An arginine on a loop of the target, a bacterial DUF6948 domain-containing protein, sits against the heavy chain of a designed antibody Fv, while the light chain covers a nearby helix. All structures and binding effects described here are inferred by computation, and none has been observed experimentally.

Target: MRPVIITTEFRGVFFGYADDTSGDTVILKNARNCIYWSAATGGFLGLAENGPAAGSRIGARVTQIELRKVTSVSEMTKAAVAAWERETTHVG

Starting antibody: VH: QVQLVQSGAEVKKPGASVKVSCKASGYTFLSYEIHWVRQAPGQGLEYMGWITAYNGNTNYAQKFQGRVTMTRDTSISTVYMEVRRLRSDDTAVYYCATLDGGDFVWGQGTLVTVSS VL: DIVMTQSPSSLSASVGDRVTITCRASQNDFILLHWYQHEPGKAPKLLIYADSSLQGGVTSRFSGSGSGTDFTLTISTLQPEDFATYYCLQQWAGLYTFGGGTKVDIK

Computed backbone of the complex, before any changes:
Amino acid sequence: MRPVIITTEFRGVFFGYADDTSGDTVILKNARNCIYWSAATGGFLGLAENGPAAGSRIGARVTQIELRKVTSVSEMTKAAVAAWERETTHVG
Amino acid sequence: QVQLVQSGAEVKKPGASVKVSCKASGYTFLSYEIHWVRQAPGQGLEYMGWITAYNGNTNYAQKFQGRVTMTRDTSISTVYMEVRRLRSDDTAVYYCATLDGGDFVWGQGTLVTVSS
Amino acid sequence: DIVMTQSPSSLSASVGDRVTITCRASQNDFILLHWYQHEPGKAPKLLIYADSSLQGGVTSRFSGSGSGTDFTLTISTLQPEDFATYYCLQQWAGLYTFGGGTKVDIK
Repeated sequence: MRPVIITTEFRGVFFGYADDTSGDTVILKNARNCIYWSAATGGFLGLAENGPAAGSRIGARVTQIELRKVTSVSEMTKAAVAAWERETTHVG
Repeated sequence: QVQLVQSGAEVKKPGASVKVSCKASGYTFLSYEIHWVRQAPGQGLEYMGWITAYNGNTNYAQKFQGRVTMTRDTSISTVYMEVRRLRSDDTAVYYCATLDGGDFVWGQGTLVTVSS
Repeated sequence: DIVMTQSPSSLSASVGDRVTITCRASQNDFILLHWYQHEPGKAPKLLIYADSSLQGGVTSRFSGSGSGTDFTLTISTLQPEDFATYYCLQQWAGLYTFGGGTKVDIK
């Protein structure tokens, strides 16, 4: 099981842990969505490379989500995972 | 500044249950996950699991599956951790903790003593 | 769950010594390895996060290294305030596991 950034059709962006990412359906464990990334983040590739920058809004952790119509899978740096795991839950 | 205040020490008999509270202040409670860690006398730190304040989702370390339940009451910014079927080796100081700024902020600890 | 084996369990050292402490993970999965200092009666203090990143406000005498399953905390020049118990903490898939700890005592 490894950390990934998953994008889906209609602009879904998710962080979570997956075993199998080879299909266009992916099961993510302990997953969070990116509601909004700040300009300093640099898009969903920046979410994988550096993690959410200050001002980003990250959703609450869910135990598991099945994502359908996956458009990309990005491997993550340890720095990016650390930043994601440190993010508080956006409320509002 | 985040502060976590835990309930007082408890003495229990084997087979009983204990429920320790952890009240959060100084932040938006729903934005955080609360972790539980214990330390038995003369032993190292042992991670127990976490609960997400926002939605109540939990994740328990395998050793504690089936014996530990974590809940929260968002109206009073409080998390509870219950250990059932207590044994003498559950004697420990139990800590709640939450990540703030990348490091844990810890509660003061709750001593639970399990003795006949 | 991934098991962490931390060694040594204790060591004696003098002020000025270089000290190394190791942790080994039971599986070669993607993990983040953190290092904590713990003095009795105080809260654990984060020193190193994500293998090698120095926590803000922590002296550069502390450094972390390693990858895969093998990780090392190094104290370059031991100071009187560094006599404490040290823990590695692994983070894997949203769960945490502590190593057994290393008590660093005055020689």

Numbering runs sequentially along each chain. Antibody residues are marked heavy or light, and unmarked residues belong to the target. Heavy E33 forms a salt bridge with that arginine, R61, and CDR-H1 follows the T88 to V91 loop. Light F30, L32 and D51 gather around K78 on the helix. Each round mutates the template, the best design so far, and is judged against it.

In round 1, heavy Y32->L + heavy Y54->I + light L32->R is predicted to be strongly deleterious. Heavy L32 loses the tyrosine's contact with T88, and heavy I54 keeps T89 but gives up A60 and V91. Light R32 loses A82 and brings positive charge near K78. The smaller heavy-chain side chains probably cannot cover the surface that the rings did.

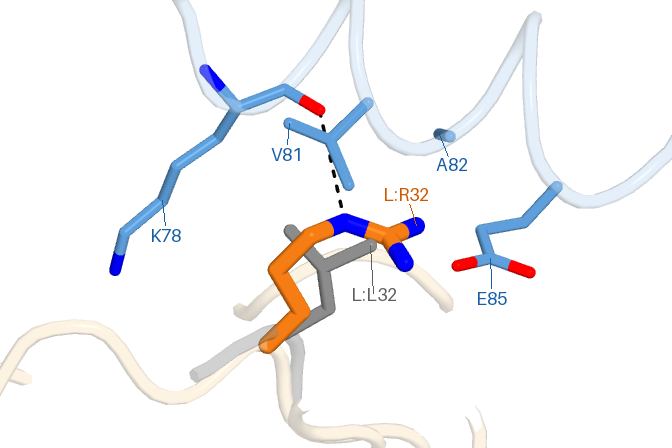
Light L32->R beside K78, V81, A82 and E85, with the old side chain gray, the new one orange and target residues blue. Here and below, any dashes link polar atoms that lie close in one sampled model; the text counts only contacts that most of the models share.

Round 2 introduces heavy L30->Y + heavy S31->T + light I31->E, and predicted affinity decreases. Heavy Y30 still rests on V91, and light E31 retains the backbone hydrogen bond to K78. Heavy T31 preserves backbone pairing with T89 but loses the serine's side-chain hydrogen bond, perhaps because branching reorients the hydroxyl.

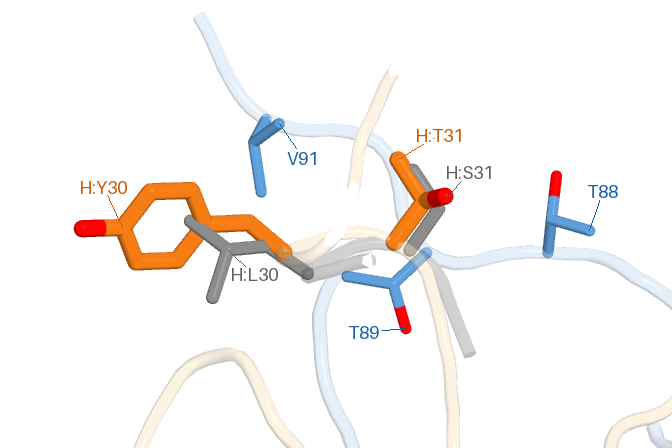
Heavy S31->T + heavy L30->Y with T88, T89 and V91.

With heavy Y54->W + heavy L99->V + light L32->D in round 3, predicted binding is greatly reduced. Heavy W54 loses T89, while heavy V99 gains R86. Light D32 hydrogen-bonds to the A82 backbone but places a carboxylate against nonpolar V81, where shedding water is likely to be costly. Neighboring light F30 leaves K78 and V81.

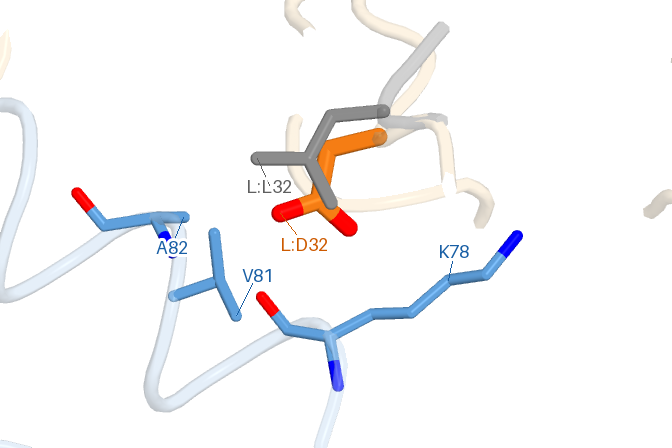
Light L32->D with K78, V81 and A82.

Round 4, heavy S31->D + heavy G102->H + light I31->S, is computed to be highly unfavorable. Heavy D31 keeps the backbone pairing with T89 but not the serine's side-chain bond, and heavy L30 and Y54 lose V91 and T89, respectively. Light S31 still binds K78 through its backbone. Heavy H102 adds a hydrogen bond to R86, apparently too little to compensate.

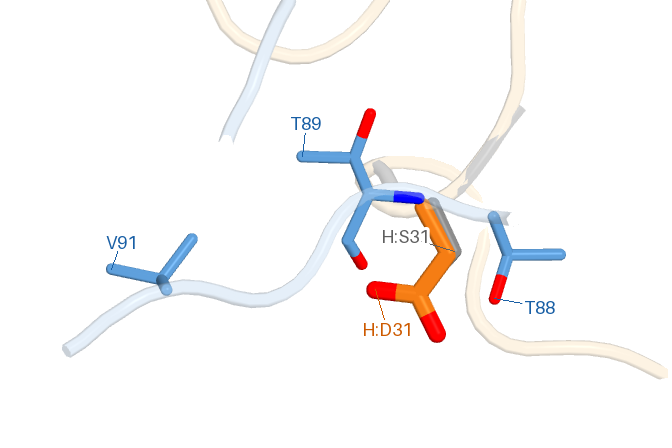
Heavy S31->D with T88, T89 and V91.

In round 5, heavy E33->Q + light F30->R + light D51->E lowers predicted affinity. Glutamine has the shape of glutamate without its charge, so the R61 salt bridge disappears. Light R30 abandons the phenylalanine's contacts with P3, K78 and V81 and lies near R2, which should repel it. Light E51 preserves the K78 salt bridge.

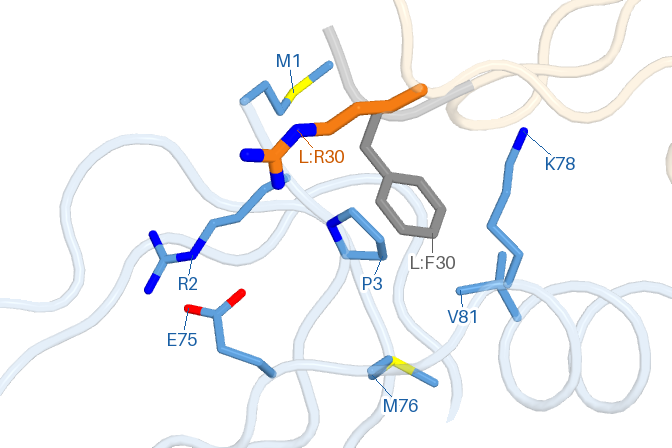
Light F30->R among M1, R2, P3, K78 and V81.

Heavy N57->R + light D51->I + light G94->Y, in round 6, is predicted to be severely deleterious. Heavy R57 forfeits the asparagine's hydrogen bond to the R61 backbone and only grazes T63. Light I51 still touches K78 but cannot pair with its charge. New packing of light Y94 on N30 seems a poor exchange for these polar interactions.

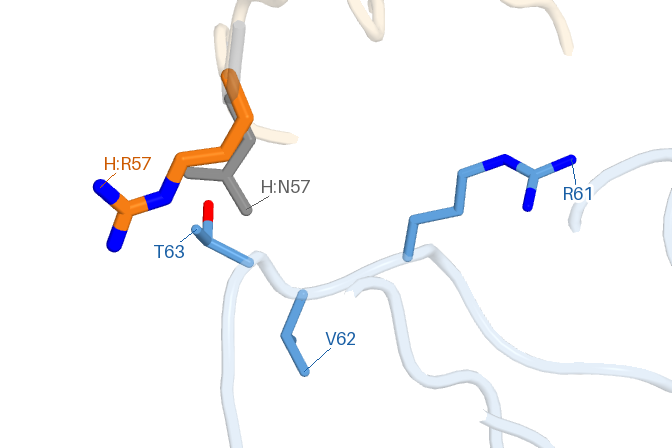
Heavy N57->R with R61, V62 and T63.

Round 7 combines heavy E33->S + heavy N59->R + light D51->Y, and predicted affinity falls sharply. The complex cannot be modelled reliably, so the new contacts are unknown. The mutations remove the acidic partners of both R61 and K78 and replace the asparagine that hydrogen-bonds to N30, a plausible cause.

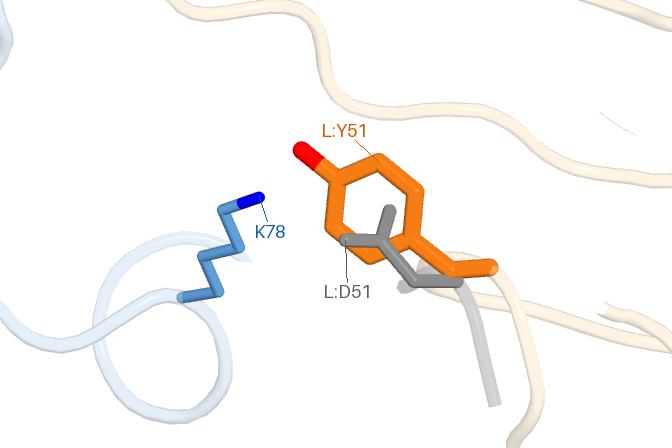
Light D51->Y with K78.

For heavy S31->W + heavy N57->H + light L32->M in round 8, predicted binding is reduced. Heavy W31 lies on T89 and V91 but loses the backbone-to-backbone pairing with T89. Heavy H57 moves its hydrogen bond from the R61 backbone to that of T63, and light M32 trades K78 for E85. The new contacts appear to be worth less than those they displace.

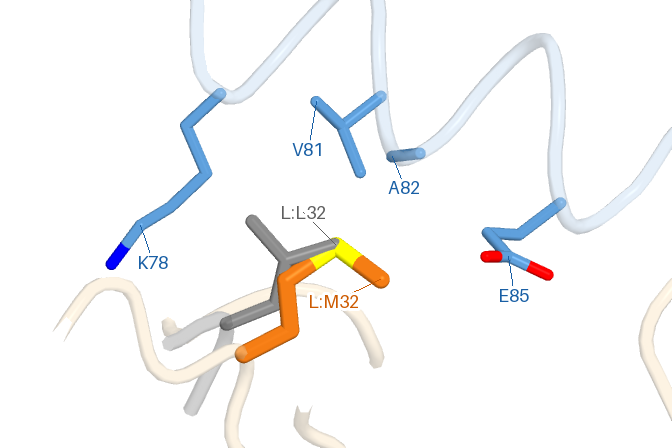
Light L32->M with K78, V81, A82 and E85.

Round 9, light D29->E + light S53->I + light W92->Y, is predicted to be beneficial. Where the tryptophan simply leaned on M1, light Y92 hydrogen-bonds to its backbone. Light I53 reaches A79, which the serine did not, and light E29 brushes M1. Light Y49 also gains A82. Added contact at the rim may explain the gain, though no single mutation can be credited. This design becomes the template.

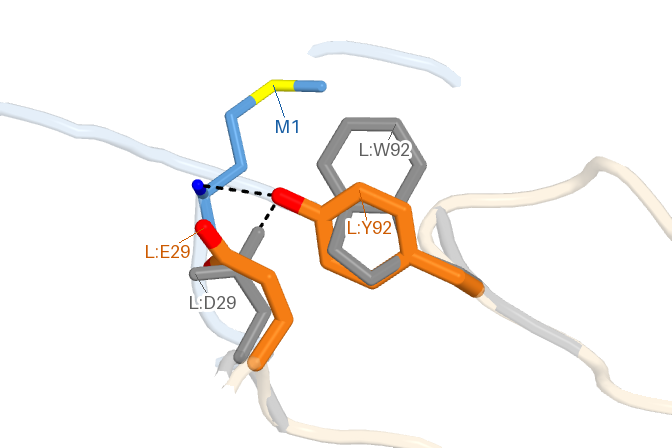
Light W92->Y + light D29->E with M1.

In round 10, heavy S31->H + heavy N57->Y + light L32->Y is computed to be very unfavorable. Heavy H31 loses the side-chain bond to T89. Heavy Y57 spreads over R61, V62 and T63 and hydrogen-bonds to N30, but surrenders the bond to the R61 backbone. Light Y32 loses A82, and light F30 again leaves K78 and V81, suggesting that the added ring disturbs packing on the helix.

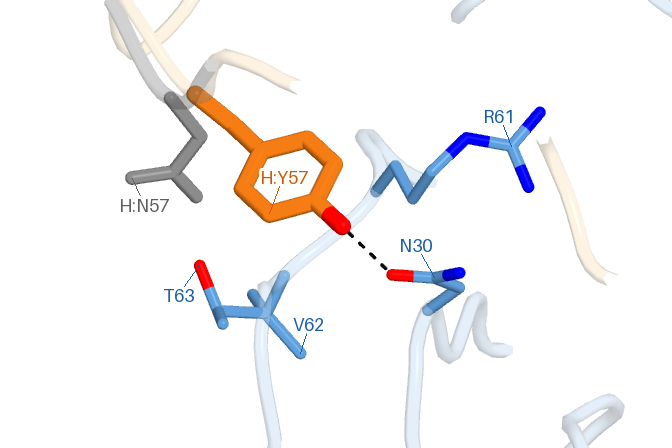
Heavy N57->Y with N30, R61, V62 and T63.

Round 11 makes heavy Y32->D + heavy N55->S + light L32->R, and predicted affinity decreases steeply. No dependable binding geometry emerges. The original residues covered T88, hydrogen-bonded to the R61 backbone and packed on the helix, so the set may weaken separate parts of the interface at once.

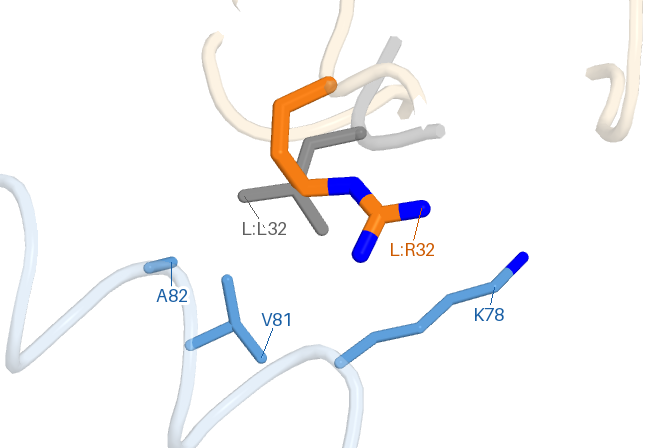
Light L32->R with K78, V81 and A82.

Light A50->P + light A93->V + light G94->V, in round 12, is predicted to be deleterious. Light P50 packs more closely on K78 and A82, and light V94 on N30 and R61. Light V93 keeps Y17 but loses the backbone hydrogen bond to N30, while heavy N57 loses its bond to R61. The extra bulk may displace these polar groups.

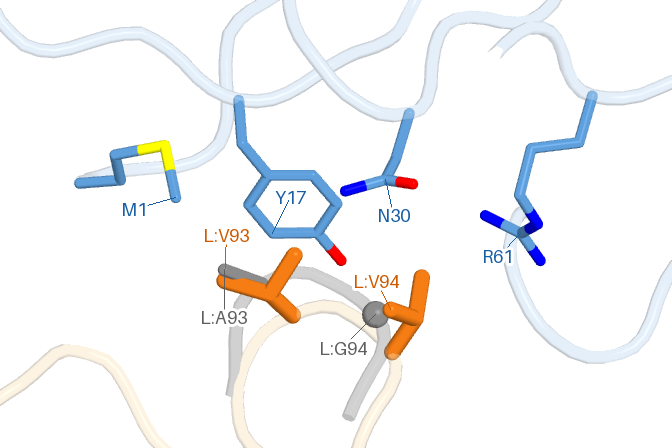
Light A93->V + light G94->V with M1, Y17, N30 and R61.

In round 13, heavy N57->S + heavy T58->I + light L32->P reduces predicted binding. Heavy S57 no longer bonds to the R61 backbone, probably being too short, and heavy N55 loses its bond too. Heavy position 58 has no stable contact before or after. Light P32 loses A82, and light F30 slips off K78 and V81.

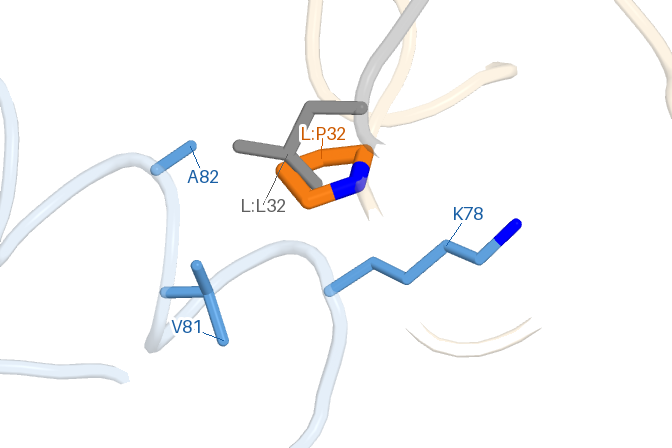
Light L32->P with K78, V81 and A82.

With heavy T52->V + light S52->T + light Q55->L in round 14, predicted affinity increases. The mutated residues' own contacts do not explain this: heavy V52 only grazes A60 and R61, much as threonine grazed R61, and light T52 and L55 make no lasting contact. The effect may be indirect. Light Y49 gains a hydrogen bond to the A82 backbone, light L32 reaches E85 and light Y92 meets Y17, although light A93 loses its bond to N30. This design is the new template.

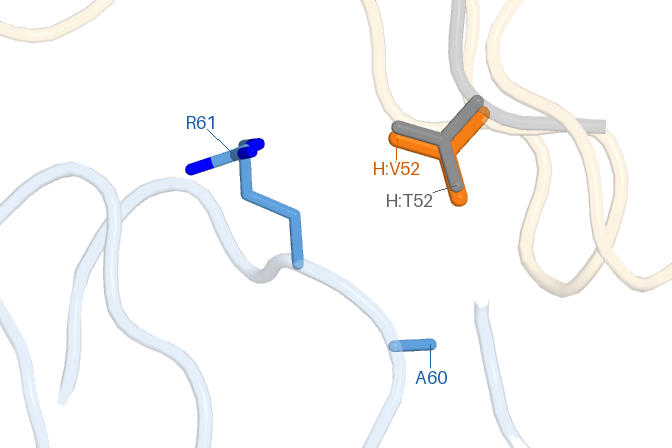
Heavy T52->V with A60 and R61.

Round 15, heavy E33->N + heavy T58->P + light Y49->L, is computed to be unfavorable. Neutral, shorter heavy N33 loses R61 entirely. Heavy P58 stays clear of the target, but adjacent heavy N57 loses its R61 hydrogen bond. Light L49 still packs on A82 and R86, yet has no hydroxyl to offer the A82 backbone.

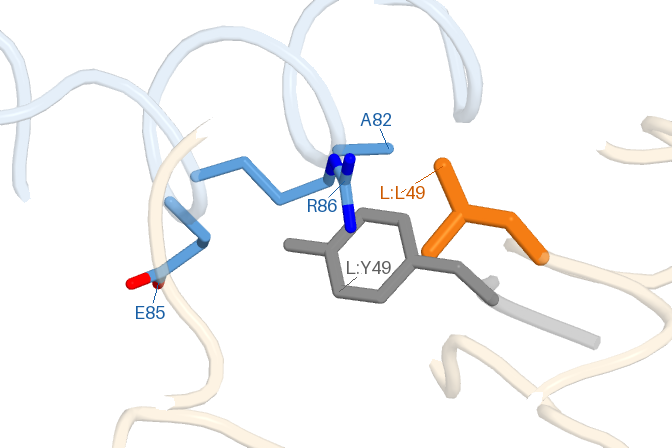
Light Y49->L with A82, E85 and R86.

In round 16, heavy G102->D + light F30->R + light D51->W greatly reduces predicted binding. The placement of the antibody is too uncertain to assign contacts. An acid near R86 might seem helpful, but the set also removes the phenylalanine on P3, K78 and V81 and the aspartate paired with K78, likely undermining the hold on the helix.

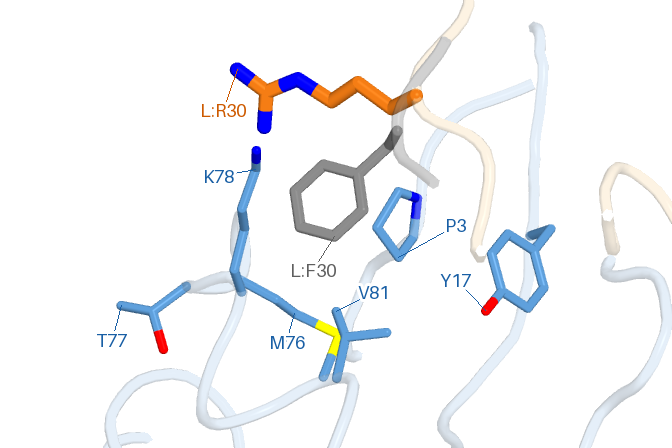
Light F30->R with P3, M76, K78 and V81.

The best design is that of round 14, which carries heavy T52->V + light D29->E + light S52->T + light S53->I + light Q55->L + light W92->Y. Its interface is modelled with confidence, and its predicted binding is improved over the start.

Final antibody: VH: QVQLVQSGAEVKKPGASVKVSCKASGYTFLSYEIHWVRQAPGQGLEYMGWIVAYNGNTNYAQKFQGRVTMTRDTSISTVYMEVRRLRSDDTAVYYCATLDGGDFVWGQGTLVTVSS VL: DIVMTQSPSSLSASVGDRVTITCRASQNEFILLHWYQHEPGKAPKLLIYADTILLGGVTSRFSGSGSGTDFTLTISTLQPEDFATYYCLQQYAGLYTFGGGTKVDIK

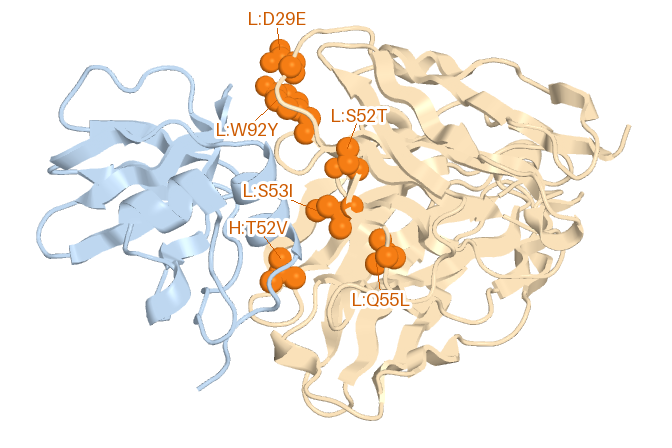
The final complex, with the target pale blue, the antibody pale orange and side chains that differ from the start as orange spheres.

Because mutations come in groups, preferences at individual positions remain inferences. The predictions favor acids at heavy 33 and light 51, facing R61 and K78, and asparagines at heavy 55 and 57 for the R61 backbone. Along the T88 to V91 loop, they favor a small serine at heavy 31, with tyrosines at heavy 32 and 54. On the helix they favor phenylalanine at light 30, leucine at light 32 and tyrosine at light 49, while tyrosine at light 92 suits M1 and Y17.

They disfavor removing either acid, putting charge on the nonpolar patch around V81, and exchanging hydrogen bonds to the target's backbone for bulk. The predicted gains come from mostly modest substitutions at the rim that leave the central contacts in place.